# Mutating an antibody interface with an Isosphaeraceae serine protease

This site on a serine protease from Isosphaeraceae poses a mixed chemical problem. Arginine and lysine side chains lie among nonpolar residues and exposed loop backbone, so a binder must accommodate charge, cover hydrophobic surface and satisfy hydrogen bonds within a small area. All structures and binding effects described here are predictions, and none has been measured.

Target sequence: MRDRRGHYLGRYQRGQAVTLGVRVLGPDRLPAMPDSAPTARVYGDGGLVATYRLPIIDKGGQVGMFQRPVAIGLEYERGRYRVVYQYAVGAHAGMVIDTFEVIPGGDSGGAVISMYAYDRPEARYVVAQLSDGKLVQGRNPRL

Starting antibody Fv: VH: QVQLQESGPGLVKPSETLSLTCTVSGSSIRNIQWHWVRQPPGKGLEGLGVIDLFGDTEYNSALMSRVTISKDNSKSQVSLKMSSLTAADTAVYYCARISLTDGMDVWGQGTTVTVSS VL: DIQMTQSPSSLSASLGDRVTISCSASQGISNYLNWYQQKPDGTVKLLIYYTSNLESGVPSRFSGSGSGTDYTLTISSLQPEDIATYYCQQSLKDPFTFGGGTKLEIK

Here is the predicted structure of the unmutated complex.
């Protein structure tokens, strides 16, 4: 298994999206197609926040390039995050670590002041309005 | 080419533990993501969980306390265990794989499990 | 987990009809939406991945579209072999979750 320092992806507010991505390399350090799509695990201060697959969305794309935009929802508290990418090319296992930061929403409030469910008030996921007027999607905090 | 075959007991008593095996031929299972999916009679498909190429698992949140997925790369087998069975766990159980896309591109035939006294 | 809702739950149409099946997610899923066909014998087959890409061997009469929370499967001209139940499935987050299914029958 090879651990490689990744990139700082930047600072993000709730409601924005971060692009998670990795270029898969074979044992010769050249771009290669893995046996299956890489996984990306996002860790914050409290541990694992989410697990994503980075599938090919167009089979004719660039060799070894895997990426997807991911929304920063209510499950993301302010702070620093690590993204651990893992993949395999035959017997070769690869690992890459990127970082990013979630920052408050541009005013001191950032607090949820209203919530909207898609179809029903008991929905697991809602759209929330922050005190600065921004809309974010995330888990229903009442559940 | 790649074939998946589920196997297991068929009939199980309430409160017992279900143990199912998905046997894979035509491919190594080592670097592939494997899913279990069930379908109660007359109802839709329900994902149970996944085991990835590194052996890490994610489970359906409604069932996570009762479900364990594991694999044995040397035997080309992916296994499902589910404890504390009730009649509601009566279903056809499928295994499925995911490779480069997000789609479950190969499915097993399914095995019927009945939970009854 | 992300909840998926399909409509209609069942549908009856004539051969040659255009058929449309809808799927909605409890949150935006960024086009990470797949469609499956389950034949009456229980056989399940991937039709479409990432909203609109046809899996190999799937007839061109099948198409998918959508964005955000709302997605659609369309069969442009219904054929006898299309008798099946169709499922959408989100693939944004583990665990992957399915819609309730749409049973398609031919009049």
């Amino acid at each position: 298994m090879r651990d490689r320092r990744g990139h700082y992806l930047g600072r993000y507010q709730r409601g924005q999206a971060v692009t998670l991505g990795v270029r898969v390399l074979g044992p010769d350090r050249l771009p290669a197609m893995p046996d299956s799509a890489p996984t990306a695990r996002v860790y914050g201060d409290g541990g694992l926040v989410a697990t994503y697959r980075l599938p090919i969305i167009d089979k004719g794309g660039q060799v070894g390039m895997f990426q997807r935009p991911v929304a920063i929802g209510l499950e993301y508290e302010r702070g620093r995050y690590r993204v651990v990418y893992q993949y395999a090319v035959g017997a070769h296992a690869g690992m890459v670590i990127d970082t990013f930061e979630v920052i408050p929403g541009g005013d001191s409030g950032g607090a949820v002041i209203s919530m909207y469910a898609y179809d029903r008030p008991e929905a697991r996921y809602v759209v929330a309005q922050l005190s600065d007027g921004k809309l974010v999607q995330g888990r229903n905090p009442r559940l | 080419q790649v074939q998946l075959q589920e196997s297991g007991p068929g009939l199980v008593k309430p409160s017992e533990t279900l143990s199912l095996t998905c046997t894979v031929s035509g491919s190594s299972i080592r670097n592939i993501q494997w899913h279990w999916v069930r379908q109660p009679p007359g109802k839709g498909l329900e994902g149970l969980g996944v085991i990835d190429l590194f052996g890490d698992t994610e489970y359906n949140s409604a069932l996570m306390s009762r479900v364990t997925i594991s694999k044995d790369n040397s035997k080309s087998q992916v296994s499902l265990k589910m404890s504390s069975l009730t009649a509601a766990d009566t279903a056809v159980y499928y295994c499925a794989r995911i490779s480069l896309t997000d789609g479950m591109d190969v499915w097993g035939q399914g095995t019927t499990v009945t939970v009854s006294s | 987990d992300i909840q998926m809702t399909q409509s209609p739950s069942s549908l009856s149409a004539s051969l040659g009809d255009r058929v449309t099946i809808s799927c909605s997610a409890s949150q935006g899923i960024s086009n990470y939406l797949n469609w499956y066909q389950q034949k009456p014998d229980g056989t399940v087959k991937l039709l479409i991945y990432y909203t609109s890409n046809l899996e190999s061997g799937v007839p061109s009469r099948f198409s998918g579209s959508g964005s955000g929370t709302d997605y659609t499967l369309t069969i442009s001209s219904l054929q006898p072999e299309d008798i099946a139940t169709y499922y959408c499935q989100q693939s944004l987050k583990d665990p992957f979750t399915f819609g309730g299914g749409t049973k398609l029958e031919i009049k």

Antibody residues carry HC (heavy chain) or LC (light chain) and are numbered sequentially along each chain; unprefixed residues belong to the target. Each step is compared with the running best, initially the starting design.

## Step 1: HC D52E and HC T101D

With HC D52E and HC T101D, the design ranks far worse. HC D52, in CDR-H2, forms a salt bridge with R41, while HC T101, in CDR-H3, grazes R53, P55, I56 and K59. The variant has no reliable binding pose, so neither the longer acid nor the added charge can be singled out.

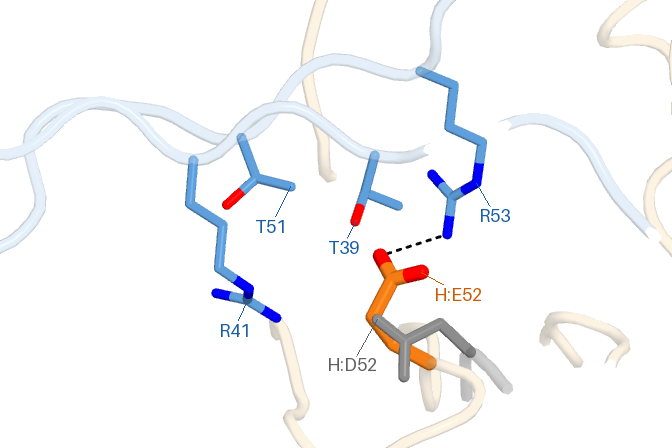
HC D52E near T39, R41, T51 and R53, with the old side chain gray, the new one orange and target residues blue. Throughout, dashed lines are the polar contacts of just the one model drawn; the description keeps to bonds found in a majority of the models.

## Step 2: HC Q33H and HC F54Y

Combining HC Q33H and HC F54Y gives a design that ranks far better and becomes the running best. In CDR-H1, histidine gives up glutamine's hydrogen bond to R53 but still lies against it, and now hydrogen-bonds to S36 and the A37 backbone. HC S99 loses its own backbone bond to A37. In CDR-H2, tyrosine keeps contact with Q86 but not Y87. A ring that both packs and hydrogen-bonds plausibly suits HC 33, although the pairing prevents assigning credit.

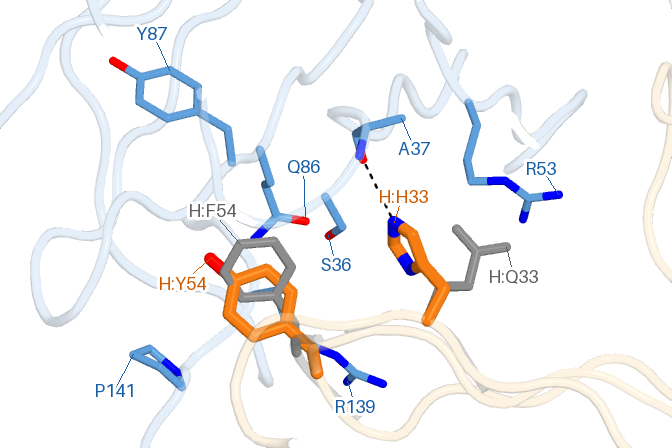
HC Q33H and HC F54Y with S36, A37, R53, Q86 and Y87.

## Step 3: HC L100P and LC Y32F

The pair HC L100P and LC Y32F ranks far worse. At HC 100, in CDR-H3, proline retains the backbone hydrogen bond with I56 and contact with S36 and I56, but lacks leucine's reach to P34 and F66. In CDR-L1, phenylalanine covers P55 and R68 as tyrosine does. Lost nonpolar contact is the likelier cause, though the missing hydroxyl may contribute.

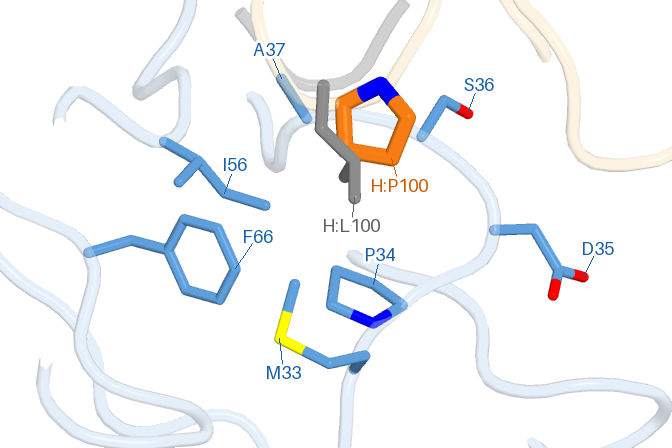
HC L100P among P34, S36, I56 and F66.

## Step 4: HC T101S

HC T101S ranks about the same and is not kept. Threonine rests against K59 in the running best, whereas serine only brushes P55 and I56. The methyl group and that contact appear dispensable.

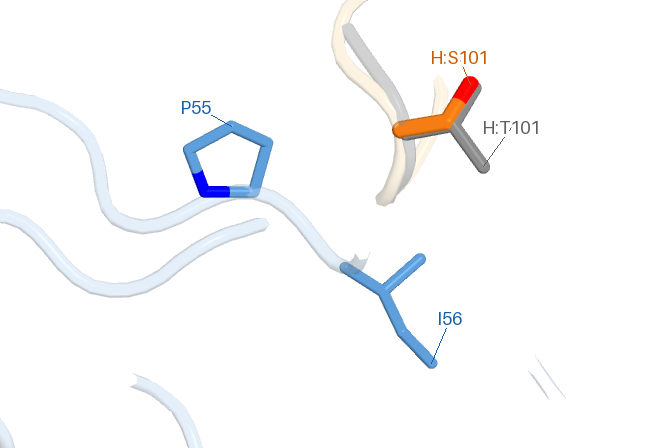
HC T101S beside P55 and I56, with the old binder overlaid on the new pose.

## Step 5: LC F96Y

LC F96Y leaves the ranking essentially unchanged, so phenylalanine stays. Either ring in CDR-L3 lies against R53, and tyrosine adds a hydrogen bond to it, while HC H33 loses its packing with S36. The new bond may merely offset that loss or the cost of shedding water.

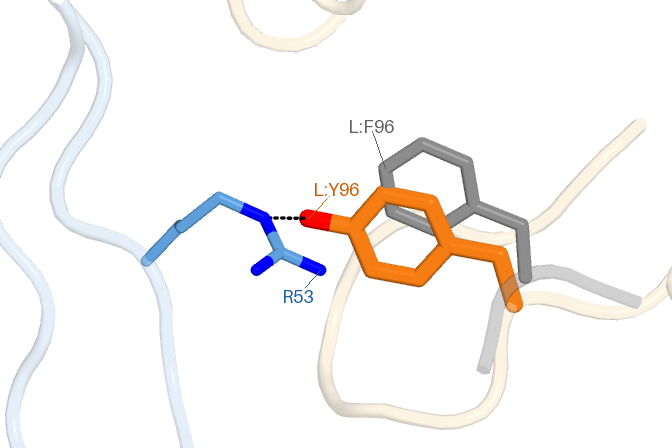
LC F96Y beside R53, with the old binder overlaid on the new pose.

## Step 6: HC Y54E and LC S56T

Together, HC Y54E and LC S56T rank level with the running best and are not retained. Glutamate trades tyrosine's contact with Q86 for one with R41, without a salt bridge. In CDR-L2, serine has no lasting target contact and threonine only skims K59. Unless the effects cancel, HC 54 does not require an aromatic ring.

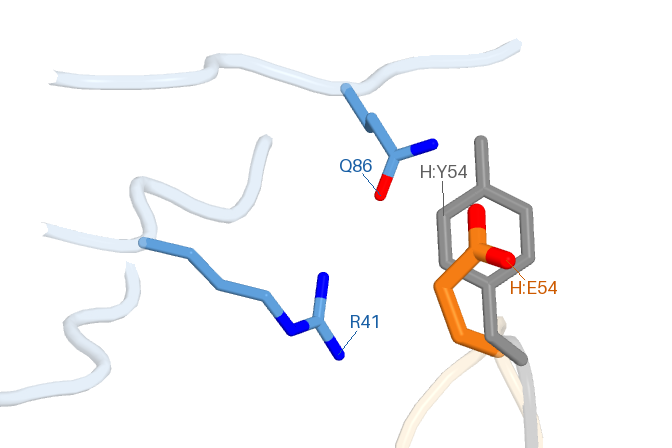
HC Y54E with R41 and Q86, the old binder overlaid on the new pose.

## Step 7: HC D102E

The design carrying HC D102E ranks far worse. In CDR-H3, glutamate preserves aspartate's salt bridge to R53 and contact with P55, and adds a bridge to R68. LC Y32 gains contacts with P69 and the Q67 backbone, and the LC S91 backbone bonds to R68. However, HC L100 loses its packing against I56. The extra methylene may shift the interface at a cost that the new contacts cannot repay.

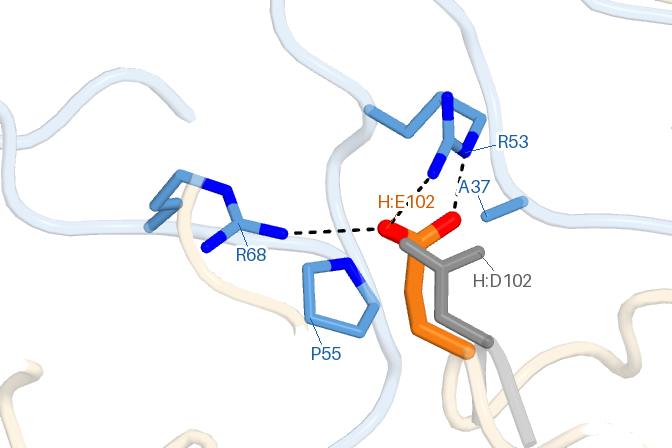
HC D102E with A37, R53, P55 and R68.

## Step 8: LC Y50D

LC Y50D ranks far worse. The CDR-L2 tyrosine covers I57, and with aspartate no dependable pose emerges. A short carboxylate is probably a poor partner for this hydrophobic side chain, and nearby D58 may repel it.

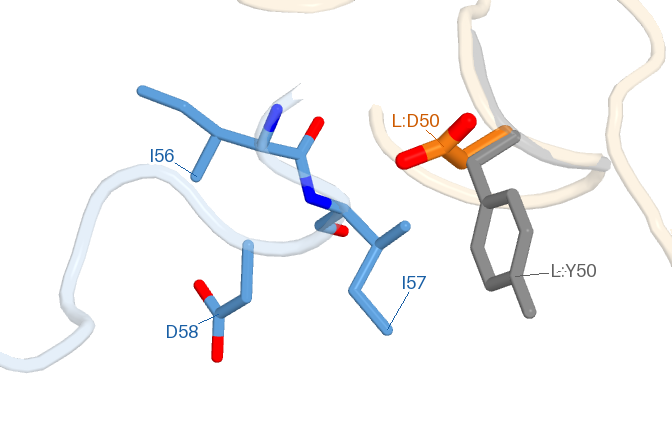
LC Y50D near I56, I57 and D58, overlaid on the earlier design's pose.

## Step 9: HC V50Q

After HC V50Q, the design ranks much as before, and valine remains. Both side chains at this CDR-H2 position make only glancing contact with R53. The HC H33 bond to A37 and the HC D52 bridge to R41 disappear, suggesting that neither is essential in this setting.

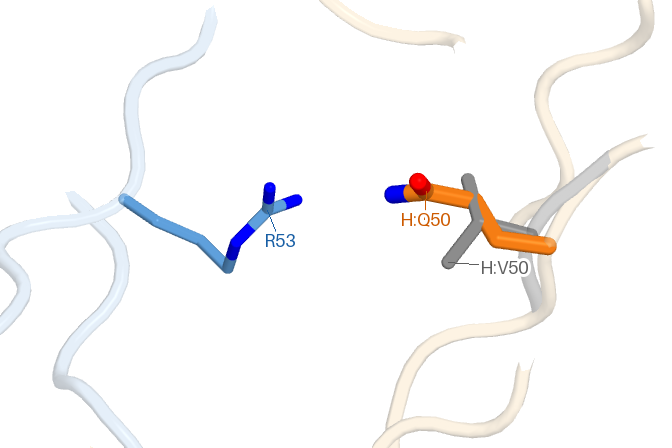
HC V50Q beside R53, with the old binder overlaid on the new pose.

## Step 10: HC N31M

HC N31M ranks worse. In CDR-H1, methionine keeps the backbone bond to S36 and contact with A88, but loses asparagine's packing with D35 and its hydrogen bonds to D35 and the G90 backbone. These polar partners seem to need a hydrogen-bond donor, which a thioether lacks.

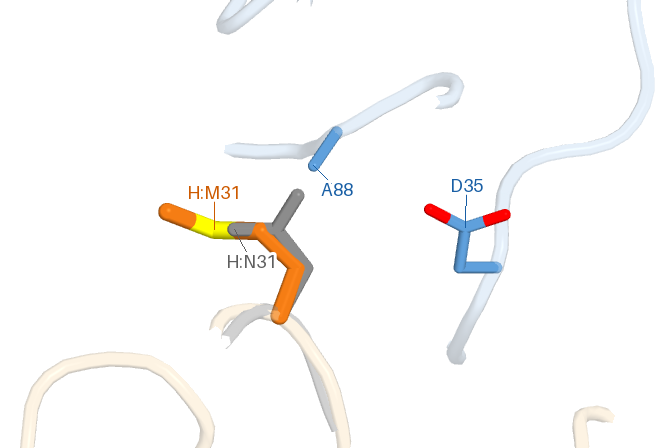
HC N31M with D35 and A88, the old binder overlaid on the new pose.

## Step 11: LC E55Q

LC E55Q ranks no differently to speak of, and glutamate stays. Neutralizing this CDR-L2 residue removes its salt bridge with K59, and HC T101 also loses touch with that lysine. Water may stabilize these charges about as well as they stabilize each other.

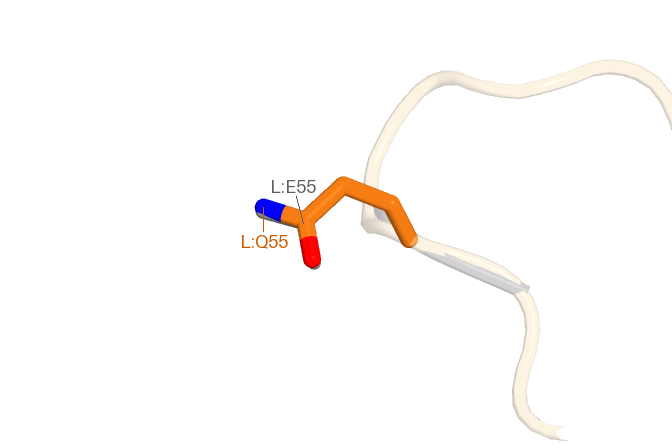
LC E55Q, with the old binder overlaid on the new pose and no target residue near enough to show.

## Step 12: LC Y32Q

With LC Y32Q, the design ranks worse. Glutamine hardly reaches P55 and R68, which tyrosine covers, and HC L100 again loses its packing against I56. A broad ring probably suits the proline and the flat guanidinium better than a flexible amide does.

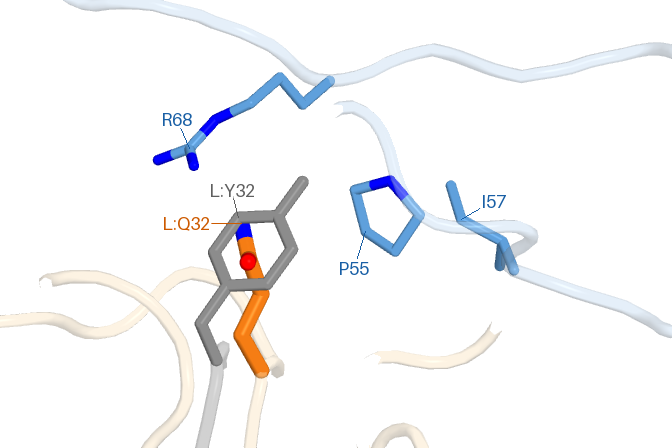
LC Y32Q with P55, I57 and R68.

## Step 13: HC L100I

HC L100I ranks better and becomes the running best. Like leucine, isoleucine contacts P34, S36, I56 and F66 and makes the backbone bond with I56. The contacts therefore do not explain the gain; branching nearer the backbone may improve the fit or steady the loop.

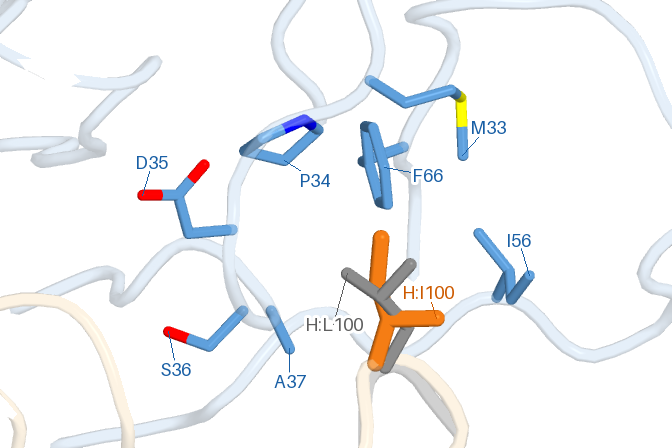
HC L100I among P34, S36, I56 and F66.

## Step 14: HC I32K and LC D94S

Introducing HC I32K and LC D94S yields a design that ranks worse. In CDR-H1, lysine keeps isoleucine's contact with D35 and adds a hydrogen bond to its backbone, but no salt bridge. In CDR-L3, serine forfeits aspartate's bridge to R53. That loss is a plausible cause, although the mutations are not separated.

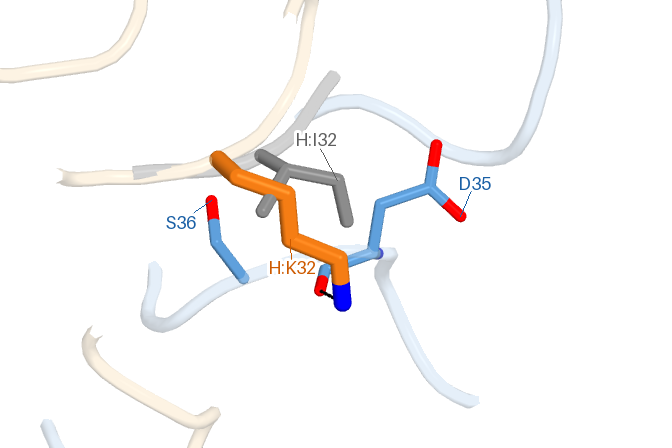
HC I32K beside D35 and S36.

## The resulting design and what the site favors

The best design carries HC Q33H, HC F54Y and HC L100I. It ranks far better than the start, and its interface is predicted with confidence.

Final sequence: VH: QVQLQESGPGLVKPSETLSLTCTVSGSSIRNIHWHWVRQPPGKGLEGLGVIDLYGDTEYNSALMSRVTISKDNSKSQVSLKMSSLTAADTAVYYCARISITDGMDVWGQGTTVTVSS VL: DIQMTQSPSSLSASLGDRVTISCSASQGISNYLNWYQQKPDGTVKLLIYYTSNLESGVPSRFSGSGSGTDYTLTISSLQPEDIATYYCQQSLKDPFTFGGGTKLEIK

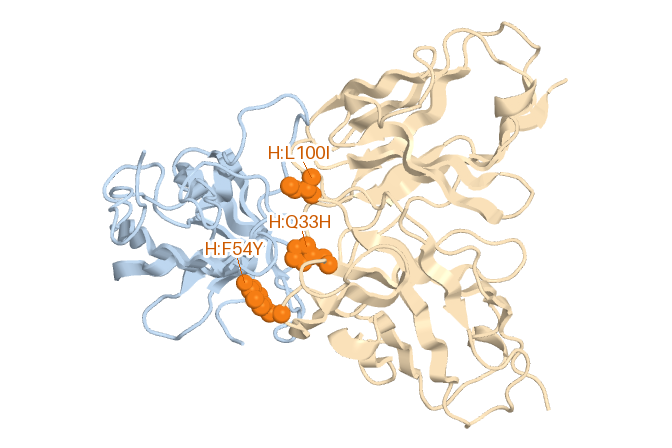
The whole complex, with the target pale blue, the binder pale orange and side chains that differ from the start as orange spheres.

The predictions favor a branched hydrophobic residue at HC 100, preferably isoleucine, against P34, I56 and F66. They favor aromatic rings at LC 32, over P55 and R68, and at LC 50, over I57. Facing R53, HC 102 needs the short reach of aspartate, with LC D94 probably assisting. Along the loop from D35 to A37, asparagine suits HC 31, and histidine appears to suit HC 33, though its benefit is seen only alongside HC F54Y.

HC 50, HC 54, LC 55 and LC 56 tolerate the mutations tried, as do HC 101 with serine and LC 96 with tyrosine. The predictions argue against lengthening HC D102, making HC N31 nonpolar, replacing the LC 32 or LC 50 rings with polar groups, and the pairs HC D52E with HC T101D and HC L100P with LC Y32F. At this site, an added hydrogen bond or salt bridge does not by itself improve predicted binding.